# Nanobody substitutions against a death-on-curing family toxin

The target is a type II toxin-antitoxin system death-on-curing family toxin from Coriobacteriia.

Target sequence: MIRPIEPLDKETILEIHRRKIAHFGGLDGVRDEGLLEAALAQPWQGFGGTELYPSIEEKAARLGYEVISQHPFADGNKRTGAAVIGVLLRAHGYRFKPRTEEFYDMVYGIADGSKSYDDLVSFVRANALR

Starting nanobody, numbered sequentially along the chain: QVQLQESGGGLVQPGGSLRLSCAASGRTSSIIAMSWFRQAPGKEREFVAVAIGSRGSTFYADSVQGRFTVSRDDAKNTVYLQMNSLKPEDTAVYYCAIIRDYDGFDSDDYWGQGTQVTVSS

All structures here are computed rather than measured, so read every effect on binding as a prediction.

## Round 1: S54A

Q: Would S54A strengthen the binder's grip on the target?

A: No, predicted binding stays roughly where it was. In CDR2, S54 hydrogen-bonds to target E15 through both side chain and backbone. Alanine keeps only the backbone bond, which suggests that the hydroxyl adds little. The starting design remains the current lead.

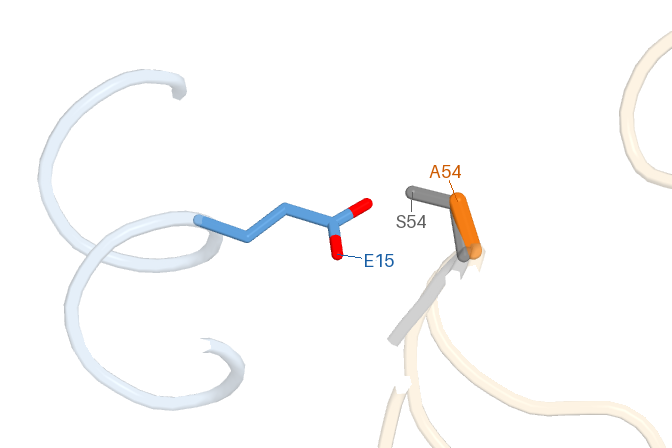
S54A beside target E15, with the old side chain gray, the new one orange and target residues blue. Only one of the repeated predictions is pictured each time, with dashes for its possible hydrogen bonds; the description keeps to bonds found in a majority of the models.

## Round 2: G56F

Q: Would G56F make the binder hold the target any differently?

A: Yes, it is predicted to bind more strongly. The contacts do not explain why: this CDR2 glycine only grazes target D9 and T12, and phenylalanine finds no lasting partner. G56F is carried into the current lead.

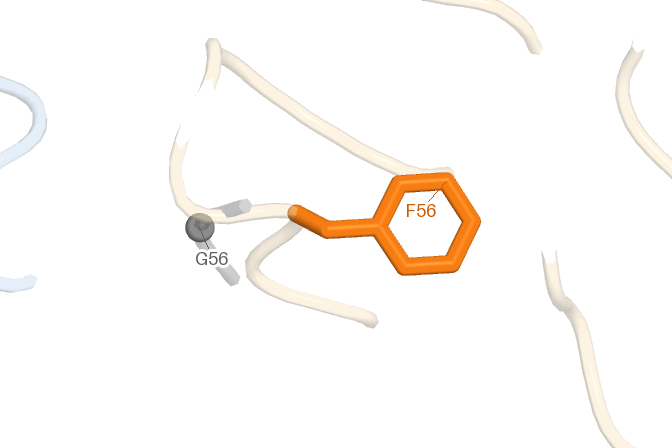
G56F, with the old binder laid onto the new pose and no target residue near enough to draw.

## Round 3: I31F/D101Y/D109T

Q: Should we worry that I31F/D101Y/D109T might wreck binding?

A: Yes, binding is predicted to worsen greatly. In CDR1, position 31 loses its backbone hydrogen bond to target R19. In CDR3, D101Y trades a salt bridge with target K20 for packing against I16, R19 and V87, while D109T gives up a salt bridge with target R90. Removing acids that face basic residues may be costly, but no single substitution can be blamed. The current lead stands.

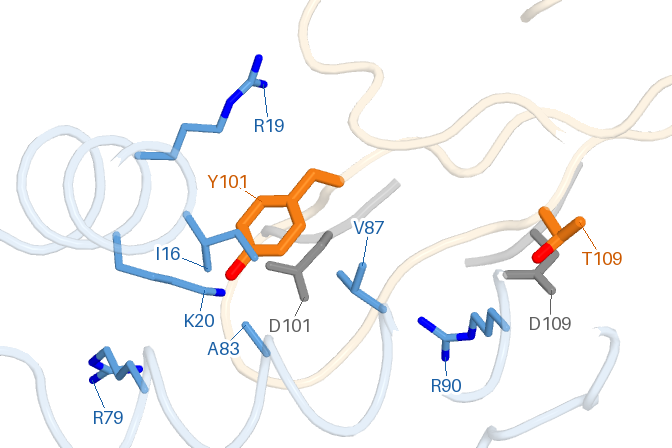
D101Y and D109T among target I16, R19, K20, V87 and R90.

## Round 4: V50F/S57G/F105S

Q: Which way does binding move with V50F/S57G/F105S?

A: Sharply downward, in the prediction. In CDR2, F50 adds target V87 to valine's contact with A91, but G57 loses serine's hydrogen bonds to target D9 and T12. In CDR3, F105 lies against target R79, A82, F103, Y104 and V107, and serine holds none of them. The pose also shifts. Vacating that largely hydrophobic patch is a plausible cause, though it is not tested alone. All three are dropped.

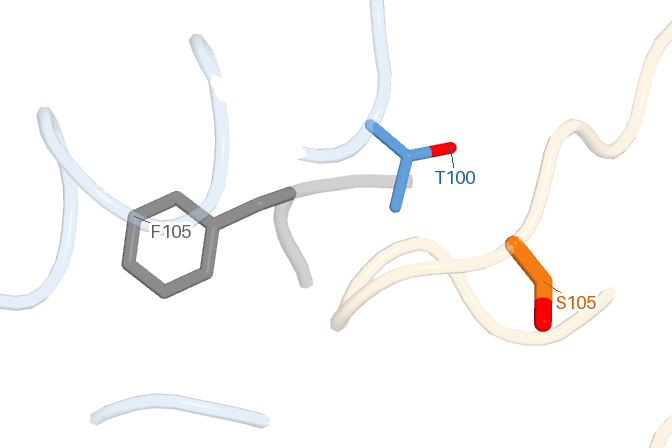
F105S near target T100, with the old binder laid onto the new pose.

## Round 5: S107G

Q: Does S107G leave binding unchanged?

A: No, predicted binding falls steeply. This CDR3 serine hydrogen-bonds to target R90, which glycine merely brushes. Distant contacts go too, including the salt bridge from binder D62 to target R3. Glycine's flexibility may unsettle the loop, and with it the way the nanobody sits. Serine stays.

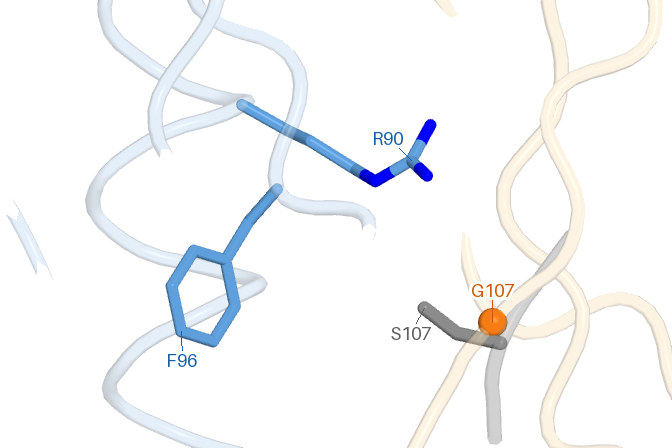
S107G beside target R90 and F96.

## Round 6: I52T/T58W/F59L

Q: Does the I52T/T58W/F59L variant enhance binding?

A: No, it is predicted to reduce binding severely. In the current lead's CDR2, I52 rests against target V87 and A91, F59 against L8 and A91, and T58 skims E6. The variant cannot be placed reliably on the target, so its contacts are unknown. Shrinking two hydrophobic side chains could be responsible, as could the bulky tryptophan. It is set aside.

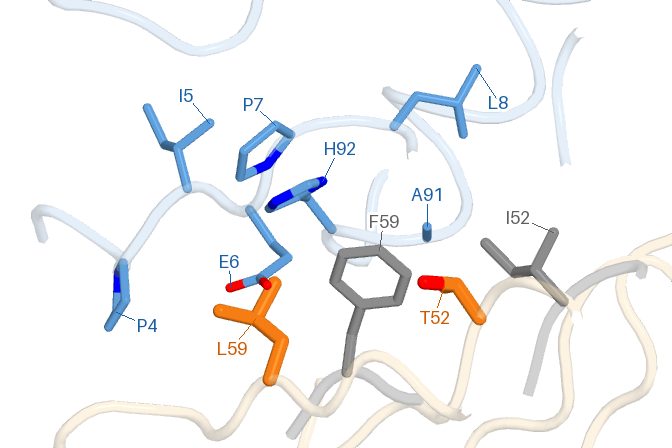
F59L and I52T with target residues P4 through L8, A91 and H92.

## Round 7: V50Y

Q: Would V50Y tighten the binder's hold?

A: Yes, it strengthens predicted binding. Valine reaches only target A91, whereas tyrosine spreads across V87, R90 and A91 on the same helix. An aromatic ring suits both small hydrophobic residues and the long arm of an arginine, and that coverage seems to outweigh the loss of binder D109's salt bridge to target R90. The current lead now carries V50Y/G56F.

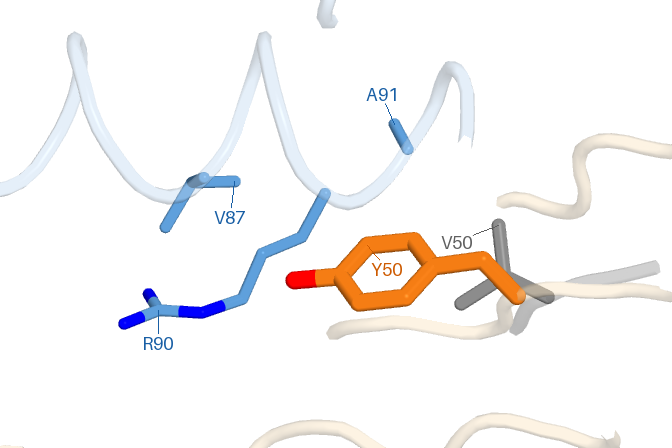
V50Y against target V87, R90 and A91.

## Round 8: S107F

Q: Would S107F bind any differently from the current lead?

A: Yes, far more weakly, according to the model. Serine hydrogen-bonds to target R90 and, through its backbone, to K97. Phenylalanine instead presses against target A83, G86, R90, F96 and F103. Meanwhile, binder S57, F59 and D62 lose their respective contacts with target T12, L8 and R3. The ring may gain local packing by levering the far side of the interface away, and it is not kept.

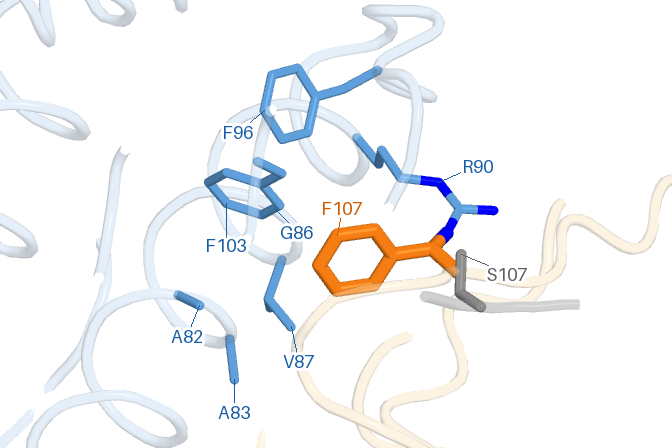
S107F among target A83, G86, R90, F96 and F103.

## Round 9: D103A

Q: Is there reason to fear that D103A harms binding?

A: Yes, a large loss is predicted. This CDR3 aspartate leans on target F24 and makes a backbone hydrogen bond to R79. Alanine touches target H23 and F24 but lacks that bond. The acid may suit the nearby basic residues or help shape the loop, though no salt bridge is seen. Aspartate is retained.

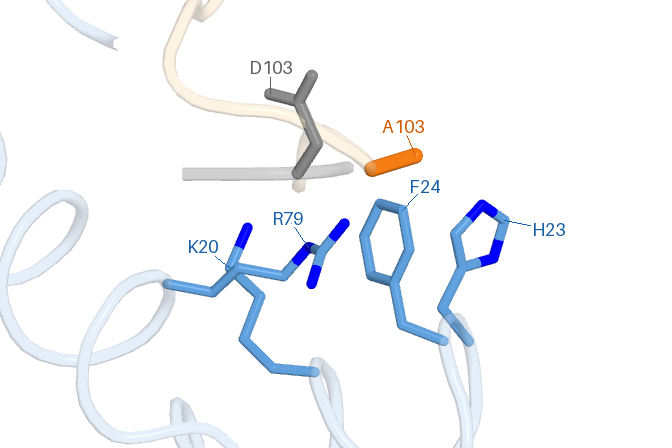
D103A near target K20, H23, F24 and R79.

## Round 10: R55I

Q: In which direction does R55I take binding?

A: The prediction points far downward. At this CDR2 position, both arginine and isoleucine lie against target E11, so packing alone does not explain it. Binder S30 and Q65 lose hydrogen bonds to target R19 and R3, respectively. A positive charge may be useful beside the target's acidic D9 and E11. The current lead keeps arginine.

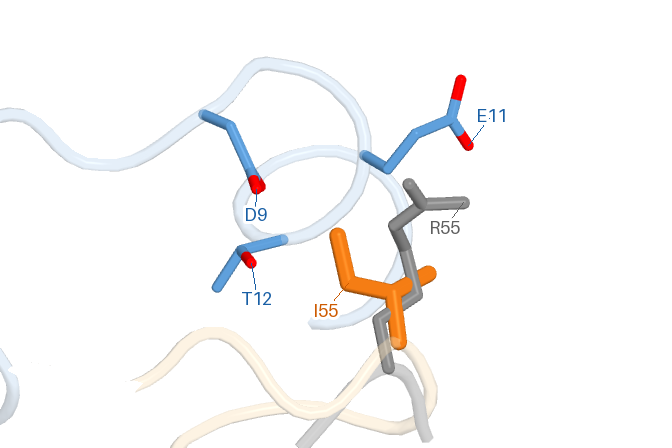
R55I beside target D9, E11 and T12.

## Round 11: S30Y

Q: Is binding the same after S30Y?

A: Yes, predicted binding is essentially unchanged. In CDR1, serine's backbone hydrogen bond to target R19 gives way to a tyrosine that lies against and hydrogen-bonds to target H23. Binder I31 takes over the bond to R19, so the exchange may simply come out even. S30Y is not adopted.

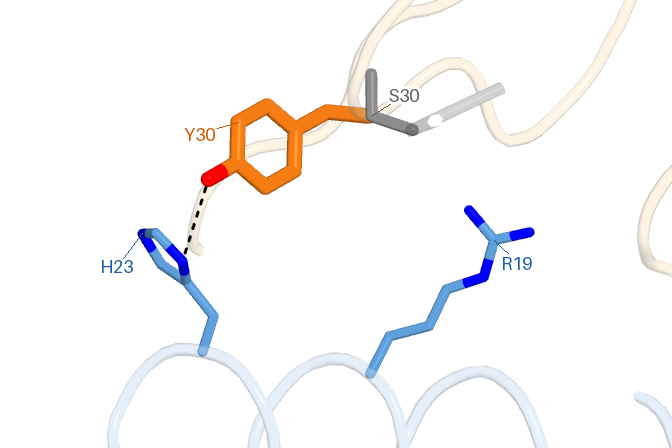
S30Y with target R19 and H23.

## Round 12: G104P/S107F/D108E

Q: Does G104P/S107F/D108E improve binding to the target?

A: No, it greatly reduces predicted binding. In CDR3, proline settles against target K20, F24, R79, A82 and A83, where glycine makes only glancing contact. F107 exchanges serine's hydrogen bonds for packing against target G86 and R90, and neither acid at 108 has a steady partner. S107F is damaging alone in round 8, making it the natural suspect. The current lead is unchanged.

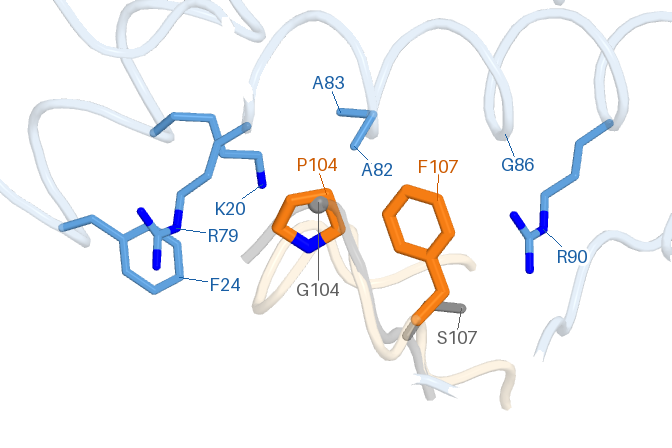
G104P and S107F with target K20, F24, R79, A82, A83, G86 and R90.

## Round 13: G53A

Q: Would G53A give the binder a firmer grip?

A: No, the modelled grip is much weaker. Glycine just reaches target E15, and alanine grazes E15 and R19. Its CDR2 neighbors suffer: S54 loses its backbone hydrogen bond to target E15, and R55 leaves target E11. The loop may need a shape or a close approach that even a methyl group disturbs. Glycine stays.

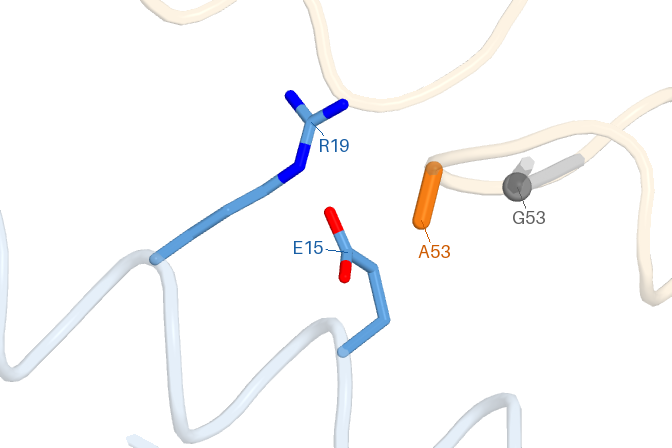
G53A beside target E15 and R19.

## Round 14: D103Y

Q: Would D103Y change how well the binder holds on?

A: Yes, it is expected to hold far more weakly. Tyrosine covers target R19, H23 and F24, but the backbone bond to R79 goes and the pose shifts, separating binder F59 from target L8 and binder D62 from target R3. Since both a smaller and a larger neutral residue fare poorly, aspartate's charge or loop-shaping role probably matters. It remains in the current lead.

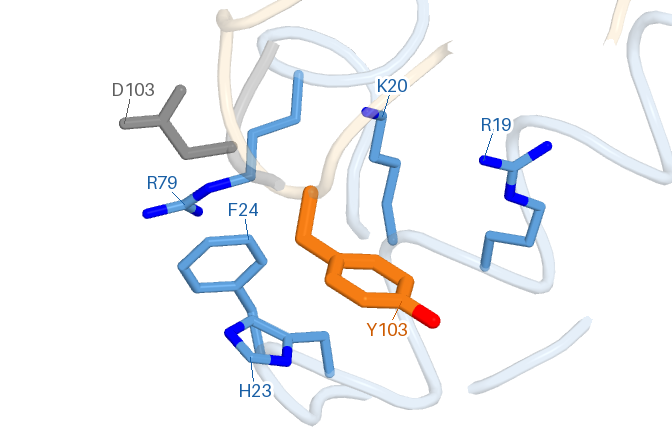
D103Y among target R19, K20, H23, F24 and R79.

## Round 15: I32Y/I52L/S54P

Q: Should I32Y/I52L/S54P make us nervous about binding?

A: Yes, predicted binding is much worse. In CDR1, Y32 contacts target I16 and R19, where isoleucine contacts E15 and R19. L52 keeps target T12 but loses V87, and P54 loses both hydrogen bonds to target E15. Unlike the alanine of round 1, proline has no backbone NH to donate, which may contribute, although the three effects cannot be separated. None is kept.

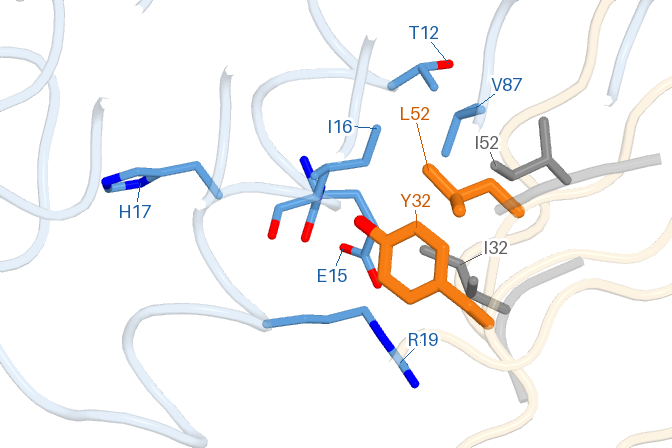
I32Y and I52L near target T12, E15, I16, R19 and V87.

## Round 16: I99T/G104P/D108E

Q: Where does binding go with I99T/G104P/D108E?

A: Upward, by prediction. In CDR3, T99 keeps isoleucine's contact with target R90, P104 nestles against target K20, R79, A82 and A83, and E108 only brushes target K97. Binder D101 switches its salt bridge from target K20 to R90. Proline may fill space and stiffen the loop, but no substitution here can take sole credit.

The gain comes despite binder S107 losing its hydrogen bond to target R90 and binder D103 its backbone bond to R79, so those bonds probably do not explain the two positions' sensitivity by themselves. All three substitutions join the current lead.

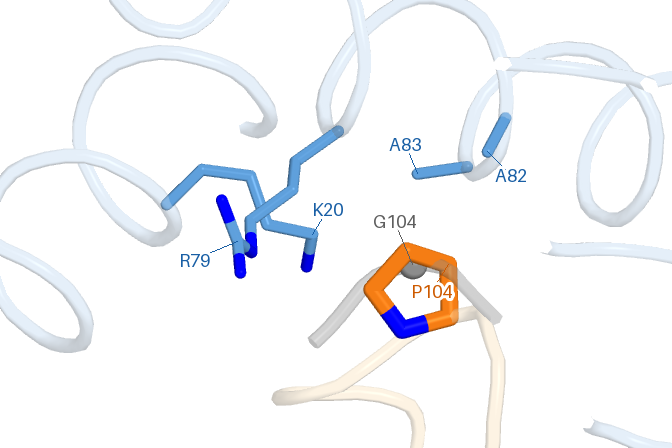
G104P against target K20, R79, A82 and A83.

## Round 17: Y50V/P104L/D109E

Q: Does Y50V/P104L/D109E leave binding as it is?

A: No, predicted binding goes down. V50 retreats to target A91 alone, undoing the coverage gained in round 7. L104 touches target F24 and R79 but gives up proline's fit against K20, A82 and A83. E109 forms a salt bridge with target R95, where aspartate only skims K97, yet this apparently cannot offset the losses. The current lead stands.

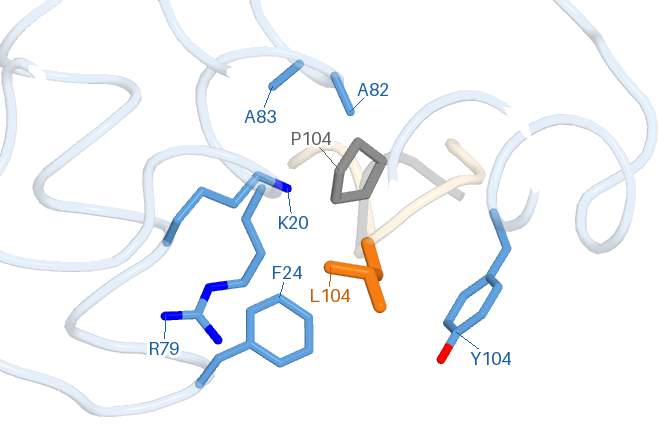
P104L with target K20, F24, R79, A82, A83 and Y104.

## Round 18: Y50K

Q: Does the Y50K variant bind better?

A: No, predicted binding is drastically reduced. Tyrosine covers target V87, R90 and A91, while the lysine variant yields no trustworthy arrangement to inspect. A positive charge probably sits badly between hydrophobic residues and an arginine. Tyrosine is retained.

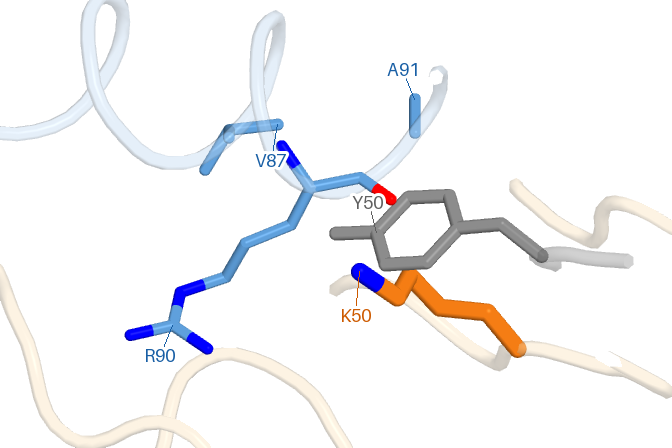
Y50K near target V87, R90 and A91.

## What this target wants from a binder

The best design is that of round 16, carrying V50Y/G56F/I99T/G104P/D108E. It is predicted to bind far better than the start, with a confidently modelled interface.

Final sequence: QVQLQESGGGLVQPGGSLRLSCAASGRTSSIIAMSWFRQAPGKEREFVAYAIGSRFSTFYADSVQGRFTVSRDDAKNTVYLQMNSLKPEDTAVYYCAITRDYDPFDSEDYWGQGTQVTVSS

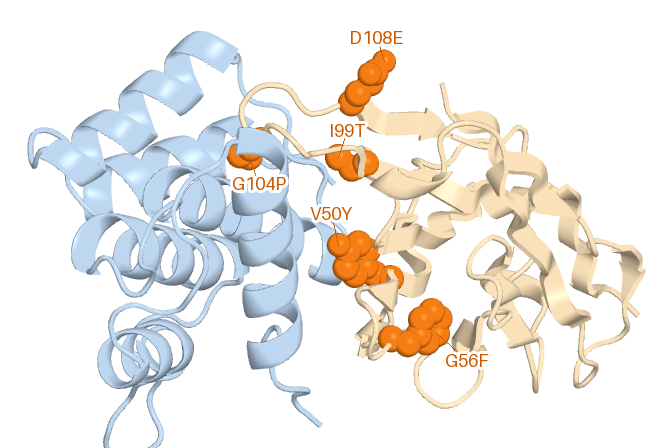
The final complex, with the target pale blue, the binder pale orange and side chains that differ from the start as orange spheres.

The predictions favor hydrophobic cover for the target helix bearing V87, R90 and A91, with tyrosine at binder position 50 and I52 and F59 alongside. In CDR3, they favor a design with P104 against target A82 and A83, and F105 against target F103, Y104 and V107. Support for those at 52, 59, 104 and 105 comes from contacts and combined substitutions only. Phenylalanine at 56 also helps, for reasons the contacts leave open.

Around this core, the favored design matches charge: binder D62 pairs with target R3, binder D101 with target R90, and binder R55 lies beside target E11. Binder S57 hydrogen-bonds to target D9, and the backbone of binder position 54 to target E15. Serine or alanine serves at 54, and serine or tyrosine at 30.

The predictions argue for keeping binder G53, R55, D103 and S107, and against lysine at 50. They also warn against bulk added just to touch more of the target: aromatic rings at binder positions 103 and 107 gain local contacts while contacts elsewhere come apart.